# Exploring a minibinder for a DUF551 protein

The target is a DUF551 domain-containing protein from Streptomycetaceae.

Target sequence: MVALQTSVTWVDVRERFPEIGMPVAAAITGRYPAEGDDGDRASGEEFWLVRPMYYTDWYETRDGVTHHHCFVDSDEVVRFPYDRDSDDSVTHWAELPTLPGMETHFLGGQDVEPALRRAWQKPAGA

Starting binder: SIKLTRLVLEQIDLRLELNDKSDAGSDKSEIRSVMKQIKAIKLKIHREISRIRAAGLGEPLENSPAYRIHIPLLFIPVPAMRR

Predicted complex (target, then binder):
């Protein structure tokens, strides 16, 4: 059995934002916060990770503050492009991959089963 | 892991507090403080998961910044308390 493959393009958020509301893979960089009590006061270890997030140009957080041009996690955590005042920031994003042969990330209703059958049985010159 | 379980429970408590304060119309600075704590605890959880993954391989992978930057974050399922 051969795994299905696709490629993604990483875009520097300074060059171009995603479409509003588009789910993306967000590349997040930062430093871990200091641990619990005062046992580890040094600046935290650097990290890099990727999380699914969506981009928006307007978002009001629960504290009543309106933010612009930000990335929102599924649990309402907000991250900003290249934010030097935060423990982390978003530097790059990529469109989430689709199944090979499918041009959409969302399909509903009676179209779902036929599309999945085509994707699984896609003969693409096989 | 006892430490990962404690961190997850702590995040749940913070989120319940966030909901309670939001519903009660609490002072915005208190709400912001809880939001900051939630973000911090999420990073602590990520670090603990990373430590568990490294320990599970017997020896940690190379600690170069370039190598760590390219490793995708895959959350380790929490199977330590299950069969």
């Amino acid at each position: 059995m051969v795994a299905l493959q696709t490629s993604v393009t990483w875009v520097d958020v300074r060059e171009r934002f995603p479409e509003i509301g588009m789910p993306v893979a967000a590349a997040i960089t930062g430093r871990y916060p200091a641990e619990g009590d005062d046992g580890d006061r040094a600046s935290g270890e650097e990290f890099w990770l990727v999380r699914p997030m969506y981009y928006t140009d307007w978002y009001e957080t629960r504290d009543g503050v309106t933010h612009h041009h930000c990335f929102v996690d599924s649990d309402e955590v907000v991250r900003f492009p290249y934010d030097r005042d935060s423990d982390d920031s978003v530097t790059h994003w990529a469109e989430l991959p689709t199944l090979p042969g499918m041009e959409t990330h969302f399909l509903g209703g009676q179209d779902v089963e036929p599309a999945l059958r085509r994707a699984w049985q896609k003969p693409a010159g096989a | 892991s006892i430490k990962l379980t404690r961190l997850v429970l702590e995040q749940i408590d913070l989120r319940l507090e966030l909901n309670d304060k939001s519903d009660a119309g609490s002072d915005k600075s208190e709400i912001r403080s809880v939001m900051k704590q939630i973000k911090a605890i999420k990073l602590k959880i990520h670090r603990e998961i990373s430590r568990i993954r490294a320990a599970g391989l017997g020896e940690p992978l190379e600690n170069s910044p370039a190598y760590r930057i390219h490793i995708p974050l895959l959350f380790i399922p929490v199977p330590a308390m299950r069969r």

Nothing here is measured: all structures and effects on binding are a model's predictions.

## 1. Is the Q11K, N19M, M81W variant predicted to hold the target as well as the starting binder?

Yes, and far better. Binder K11 forms a salt bridge with target D75, which glutamine only grazed. M19 gives up a hydrogen bond to target R62. In a shifted pose, loop position 81 goes from no lasting contact to lying against target G21, M22, P23 and F106. Either new interaction could help. This variant becomes the template, the best design so far, which only an improvement replaces.

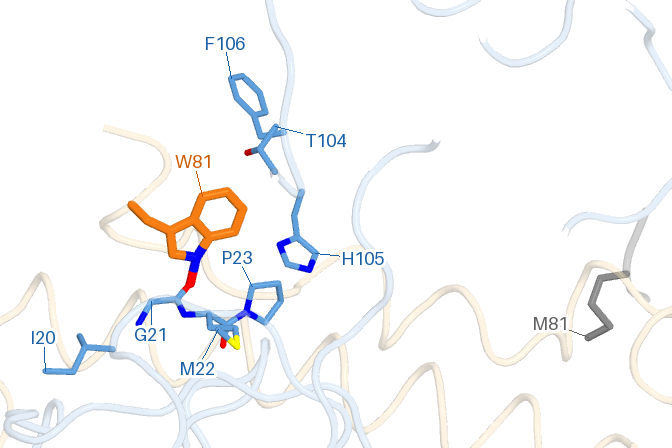
M81W near target G21, M22, P23 and F106, with the old side chain gray, the new one orange and target residues blue. These views use one predicted model apiece and draw its polar contacts as dashes; some don't hold up in repeat predictions, and the text doesn't count them.

## 2. Are K36E and W81M deleterious to predicted binding?

No, they are about neutral. Binder position 36 has no steady contact either way, while restoring methionine removes the tryptophan's contacts. This hints that the earlier gain owes more to another change, plausibly Q11K. The template keeps K36 and W81.

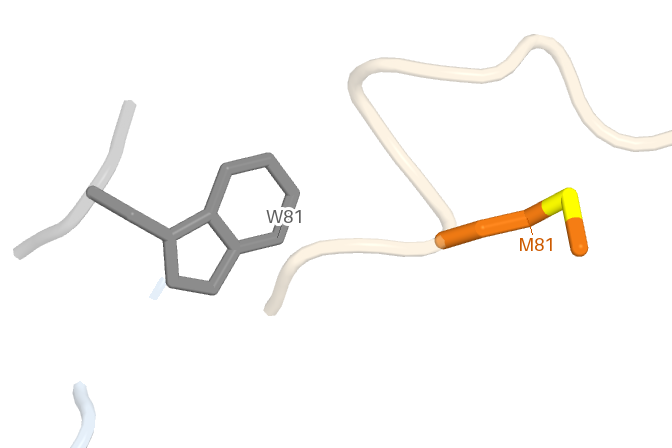
W81M, with no target residue near enough to show.

## 3. Is modelled binding worse or better with L9Q, P72L and R82K?

Better. Binder positions 9 and 82 stay out of contact. In helix 3, L72 settles against target L107, A115 and L116, where proline had no steady partner. Covering this nonpolar patch probably explains the gain, although the pose also moves. All three changes enter the template.

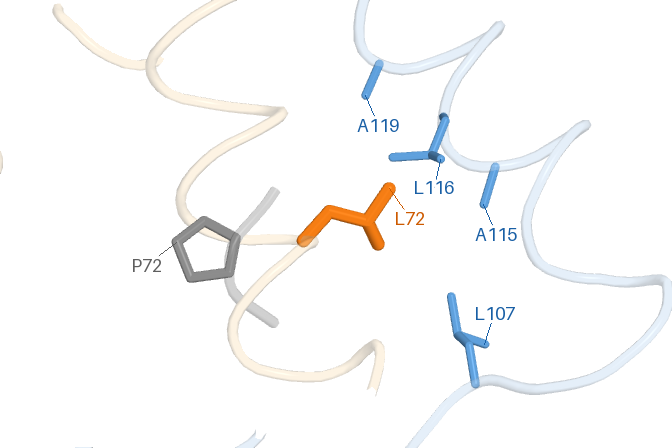
P72L beside target L107, A115, L116 and A119.

## 4. Should K28R with R47Q be avoided?

Yes, predicted binding drops sharply. Binder K28 rested on target D63, which R28 only brushes, and Q47 loses arginine's contact with target Y32. Helix 3 also loses contacts with target A119 and W120, so the cost may extend beyond the changed sites.

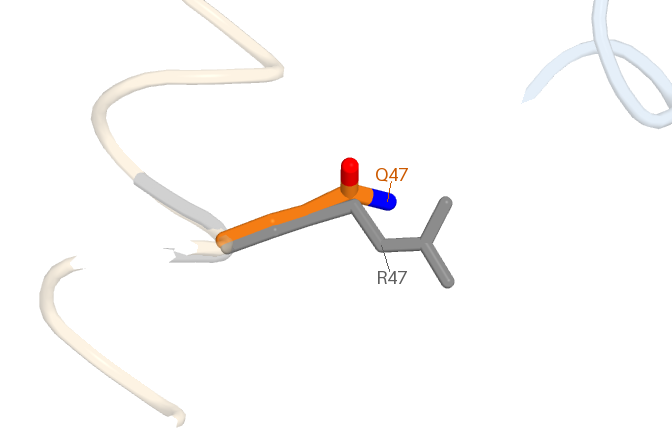
R47Q, with no target residue within drawing range.

## 5. Should L16F with V78L be considered a gain-of-binding variant?

Yes, it is predicted to gain binding. Local contacts do not explain why: binder position 16 has no steady partner, and L78, like valine, bonds backbone to backbone with target S74 and touches target D75 and E76. Elsewhere, binder W81 picks up target V112 and E113. Both changes join the template.

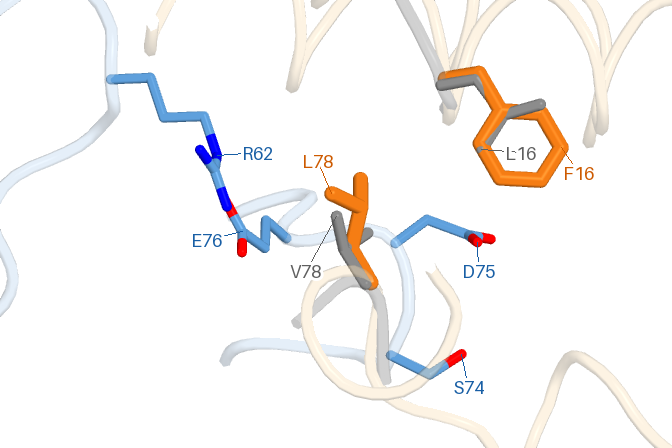
V78L and L16F with target R62, S74, D75 and E76.

## 6. Q9K, R32E and L43F: good idea or bad idea for binding?

Neither, really; computed binding holds about steady. Binder K9 newly reaches target W120. F43 keeps target F47 and trades target Y32 for P33, D87 and D88. E32 turns a salt bridge with target D63 into a meeting of like charges. Gains and losses may cancel, and the template stands.

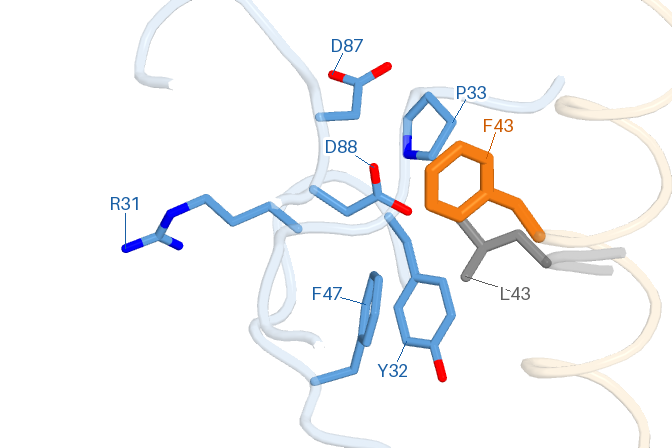
L43F among target Y32, P33, F47, D87 and D88.

## 7. Does the R47Q, I69L variant still hold on as well as the template?

No, its predicted hold is much weaker. Binder Q47 still touches target Y32 but lacks the charge to pair with target E35. As the pose shifts, L69 loses isoleucine's contacts with target L116, A119 and W120. Either loss could matter.

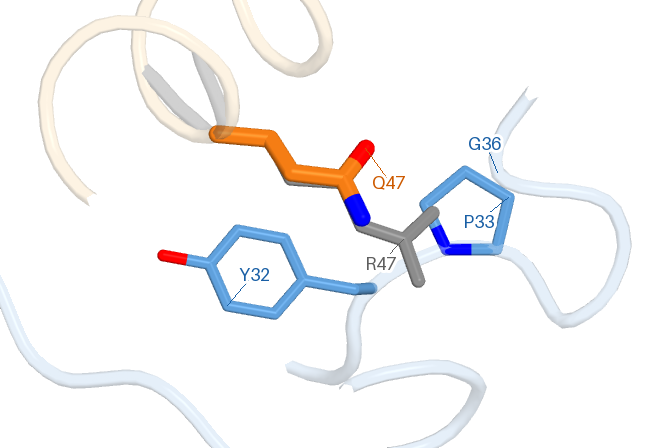
R47Q near target Y32, P33 and G36.

## 8. Are R15V and L18E deleterious to binding?

Yes, strongly so in the model. Binder V15 touches target D75 but cannot replace arginine's salt bridge. E18 stays against target R62 while bringing a negative charge near target E76. Both changes seem poorly suited to this acidic stretch.

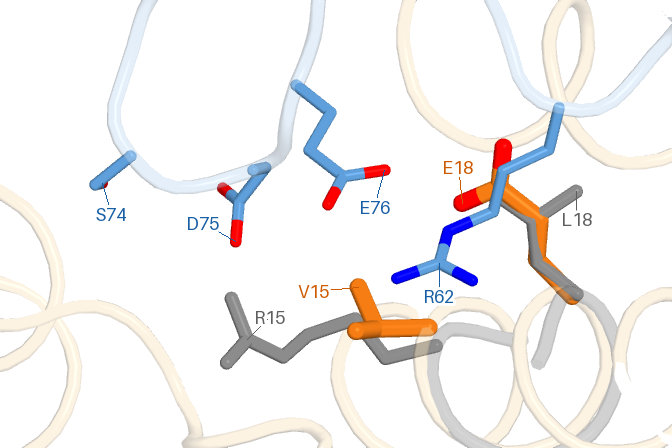
L18E and R15V with target R62, D75 and E76.

## 9. Is predicted binding worse or better with L18M, S22A and L78Q?

Far worse. Binder M18 and A22 still touch target R62, but alanine lacks serine's hydroxyl and loses that hydrogen bond. Q78 retains only target E76, giving up target D75 and the backbone bond to target S74. The lost hydrogen bonds are plausible causes.

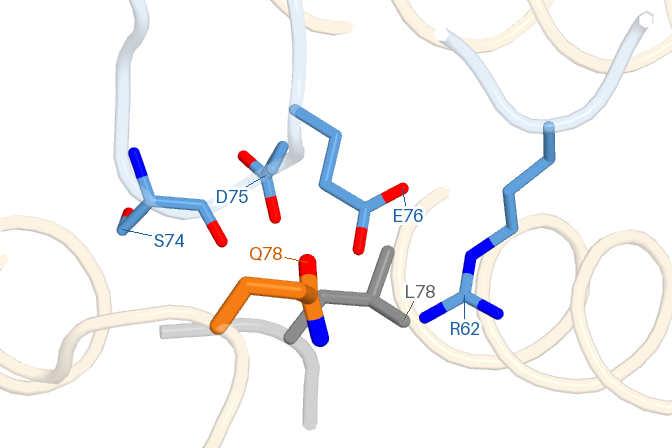
L78Q near target R62, S74, D75 and E76.

## 10. Should the combination L73E, I76L and L78K be avoided?

Yes, modelled binding falls steeply. The pose moves, and binder positions 73 and 78 lose their backbone bonds to target S74, meeting target W120 and F106 instead. Binder I76 sat against target L107, V112 and L116, whereas leucine merely skims target F106 and L107. This whole segment appears to be unseated.

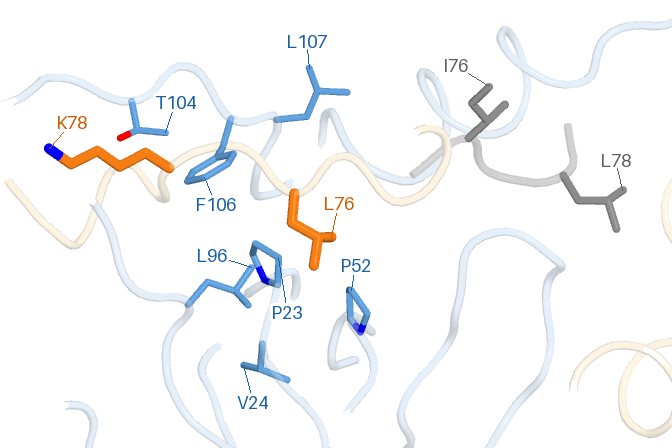
I76L and L78K near target P52, F106 and L107.

## 11. Do K28E, P65N and L74F make a gain-of-binding variant?

No, the predicted loss is large. Binder E28 still touches target D63, now acid against acid. N65 loses proline's contact with target W120, and F74 keeps target R51 and S74 but leaves P52. Binder R68 also releases target A119, suggesting that helix 3 has loosened.

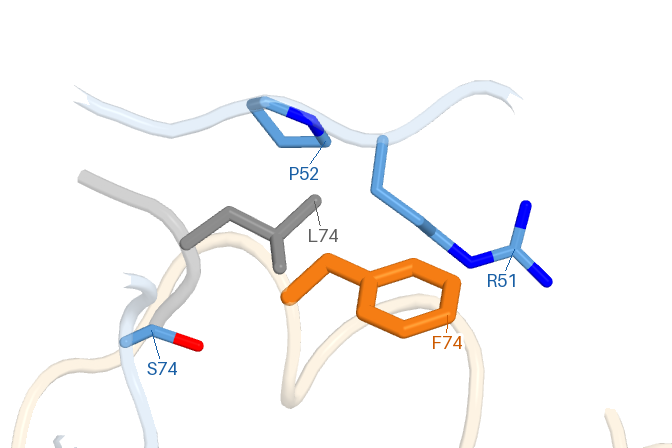
L74F beside target R51, P52 and S74.

## 12. L18R, I31K and L78N: good or bad for binding?

Bad; expected affinity drops greatly. Binder R18 gains a salt bridge with target E76 but puts positive charge against target R62, as K31 may also do. Both replace nonpolar neighbours of that arginine. N78 abandons target S74, D75 and E76 for Y54. The new bridge apparently cannot compensate.

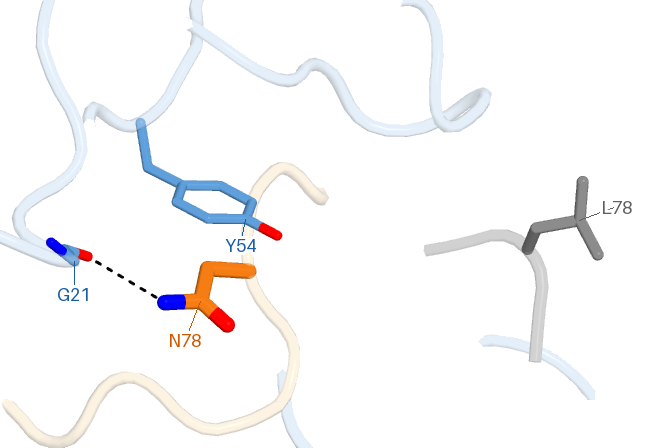
L78N near target G21 and Y54.

## 13. Does the L74Y, W81L variant hold the target as well as before?

Yes, about as well, by prediction. Binder Y74 preserves leucine's contacts and adds a hydrogen bond to target R51. The smaller L81 hardly reaches target V112 and L116 and loses the bond to target E113. W81 again looks replaceable, though Y74 may offset its loss. The template is unchanged.

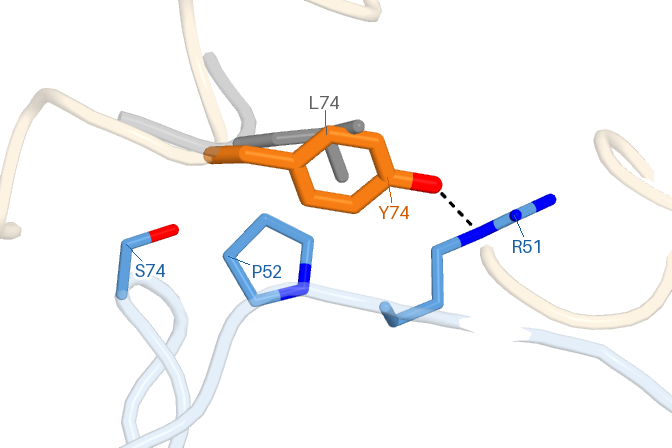
L74Y beside target R51, P52 and S74.

## 14. Are L43K, H46D and F75N deleterious to computed binding?

Yes, severely. Binder K43 and D46 gain salt bridges with target D88 and R51, respectively, but both leave target Y32, and K43 also leaves target F47. N75 keeps its backbone bond to target L107 without the ring's contacts with target P52, H105 and F106. Charge pairs seem poor substitutes for this packing.

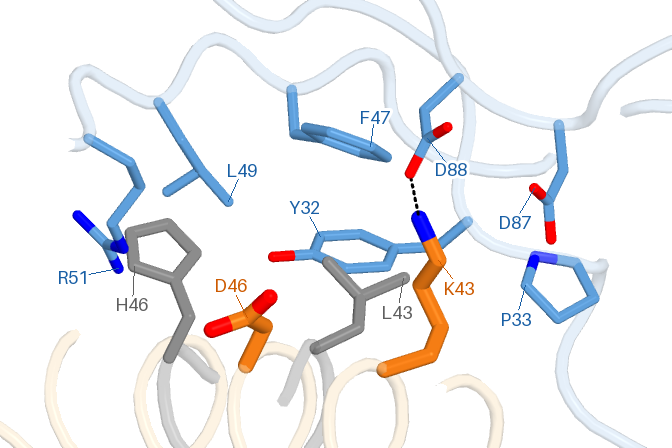
L43K and H46D among target Y32, F47, R51 and D88.

## 15. Is binding worse or better with S22D, I38L and F75D?

Much worse, the model predicts. Binder D22 swaps a hydrogen bond for a salt bridge with target R62, and L38 still touches target D75. At binder position 75, aspartate loses both the ring's packing and the backbone bond to target L107, and the pose shifts. That loss is the likeliest cause.

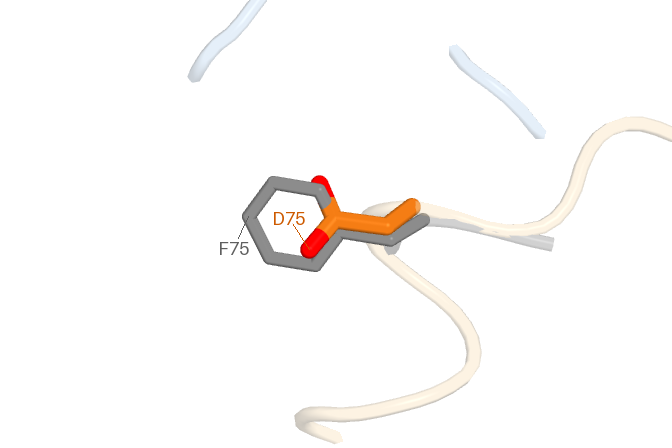
F75D, with no target residue close enough to appear.

## 16. Should M19D with I31Q and H46Y be avoided?

Yes, predicted binding drops a long way. Binder D19 gains a salt bridge with target R62, but Q31 largely withdraws from target R62 and D63. Y46 keeps target L49 while exchanging target Y32 for R51. With the pose shifted and binder S22 also losing target R62, disturbed packing may outweigh the bridge.

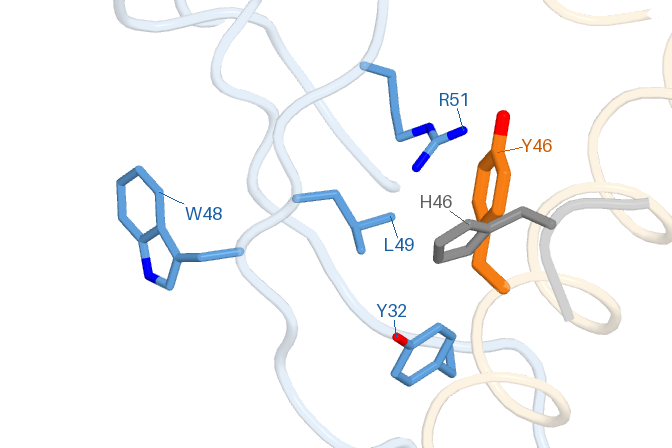
H46Y among target Y32, W48, L49 and R51.

## 17. Should K42R, L72F and I76A count as a gain-of-binding variant?

No, modelled binding is far weaker. Binder K42 paired with both target D73 and D75; arginine keeps only the latter bridge and sits near positive target R51. In the altered pose, the larger F72 and smaller A76 both lose the patch around target L107 and L116, suggesting that fit matters alongside hydrophobicity.

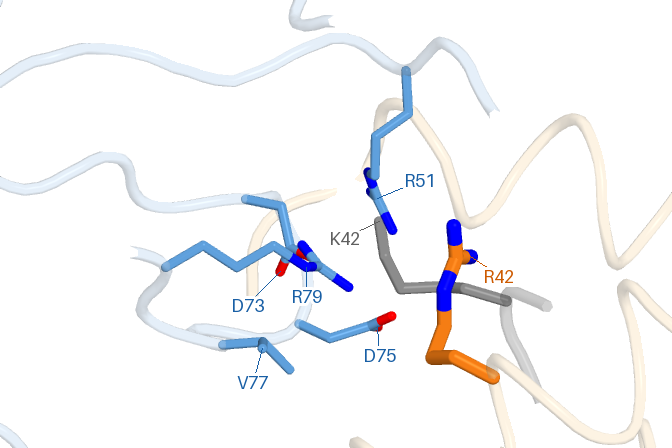
K42R among target R51, D73, D75, V77 and R79.

## 18. L43V with R68Q: good idea or bad idea?

Bad idea; predicted binding drops. The shorter binder V43 keeps target Y32 but misses F47. Q68 loses arginine's hydrogen bonds to the backbone of target A119 and Q121. The pose shifts, and both changes may sacrifice useful reach.

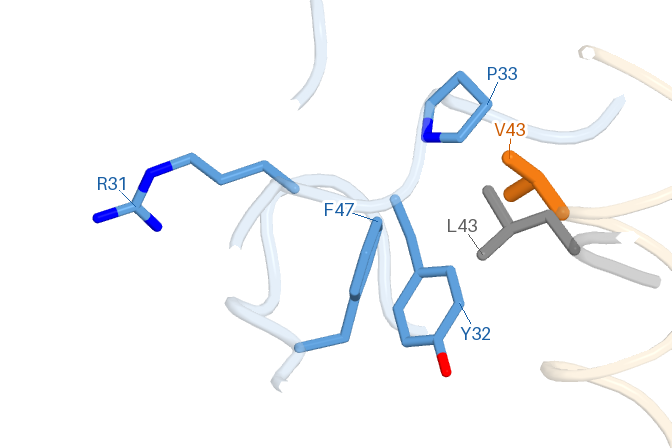
L43V near target R31, Y32, P33 and F47.

## 19. Does the R15Q, R68I, L72I variant still hold on as well as the template?

No, it is expected to hold far less well. Binder Q15 replaces the salt bridge to target D75 with a hydrogen bond. The pose moves, and I68 and I72 lose all steady contact, releasing target L107, A115, L116, A119 and Q121. Two parts of the interface appear weakened together.

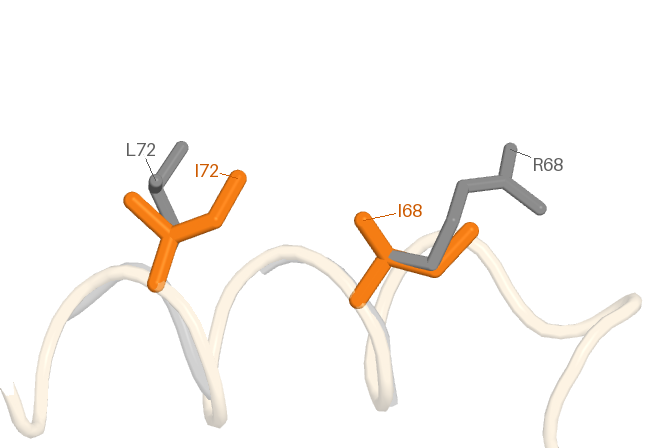
R68I and L72I, with no target residue near enough to draw.

## Which design comes out best?

Variant 5, with Q11K, N19M, M81W, L9Q, P72L, R82K, L16F and V78L. It is predicted to bind far better than the start, through a confidently modelled interface.

Final binder: SIKLTRLVQEKIDLRFELMDKSDAGSDKSEIRSVMKQIKAIKLKIHREISRIRAAGLGEPLENSPAYRIHILLLFIPLPAWKR

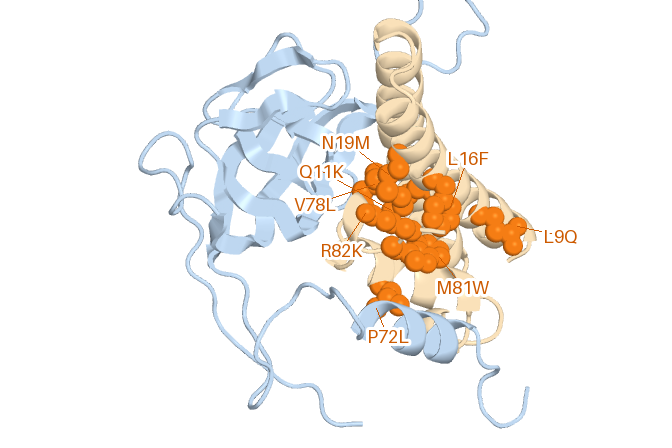
The final complex, with the target pale blue, the binder pale orange and side chains that differ from the start as orange spheres.

## What does this target want from a binder?

Because changes come in groups, individual preferences are inferences. The predictions favor positive binder side chains facing target acids: K11, R15 and K42 around target D75, with K42 also reaching target D73, and R47 at target E35. They favor nonpolar L18 and I31 and hydrogen-bonding S22 beside target R62, plus H46 and leucine or phenylalanine at 43 near target Y32 and F47.

They also favor closely fitting hydrophobic binder residues, P65, I69, L72, F75 and I76, across target F106, L107, L116 and W120. Binder R68 bonds to the target backbone, while the backbones of L73, L74 and L78 engage target S74. Position 81 appears tolerant.

The predictions argue against polar replacements at binder positions 31, 75 and 78, removing the charge at 15, 47 or 68, and reshaping I69, L72 or I76, even with similar residues. They also disfavor new salt bridges that come at the expense of existing packing.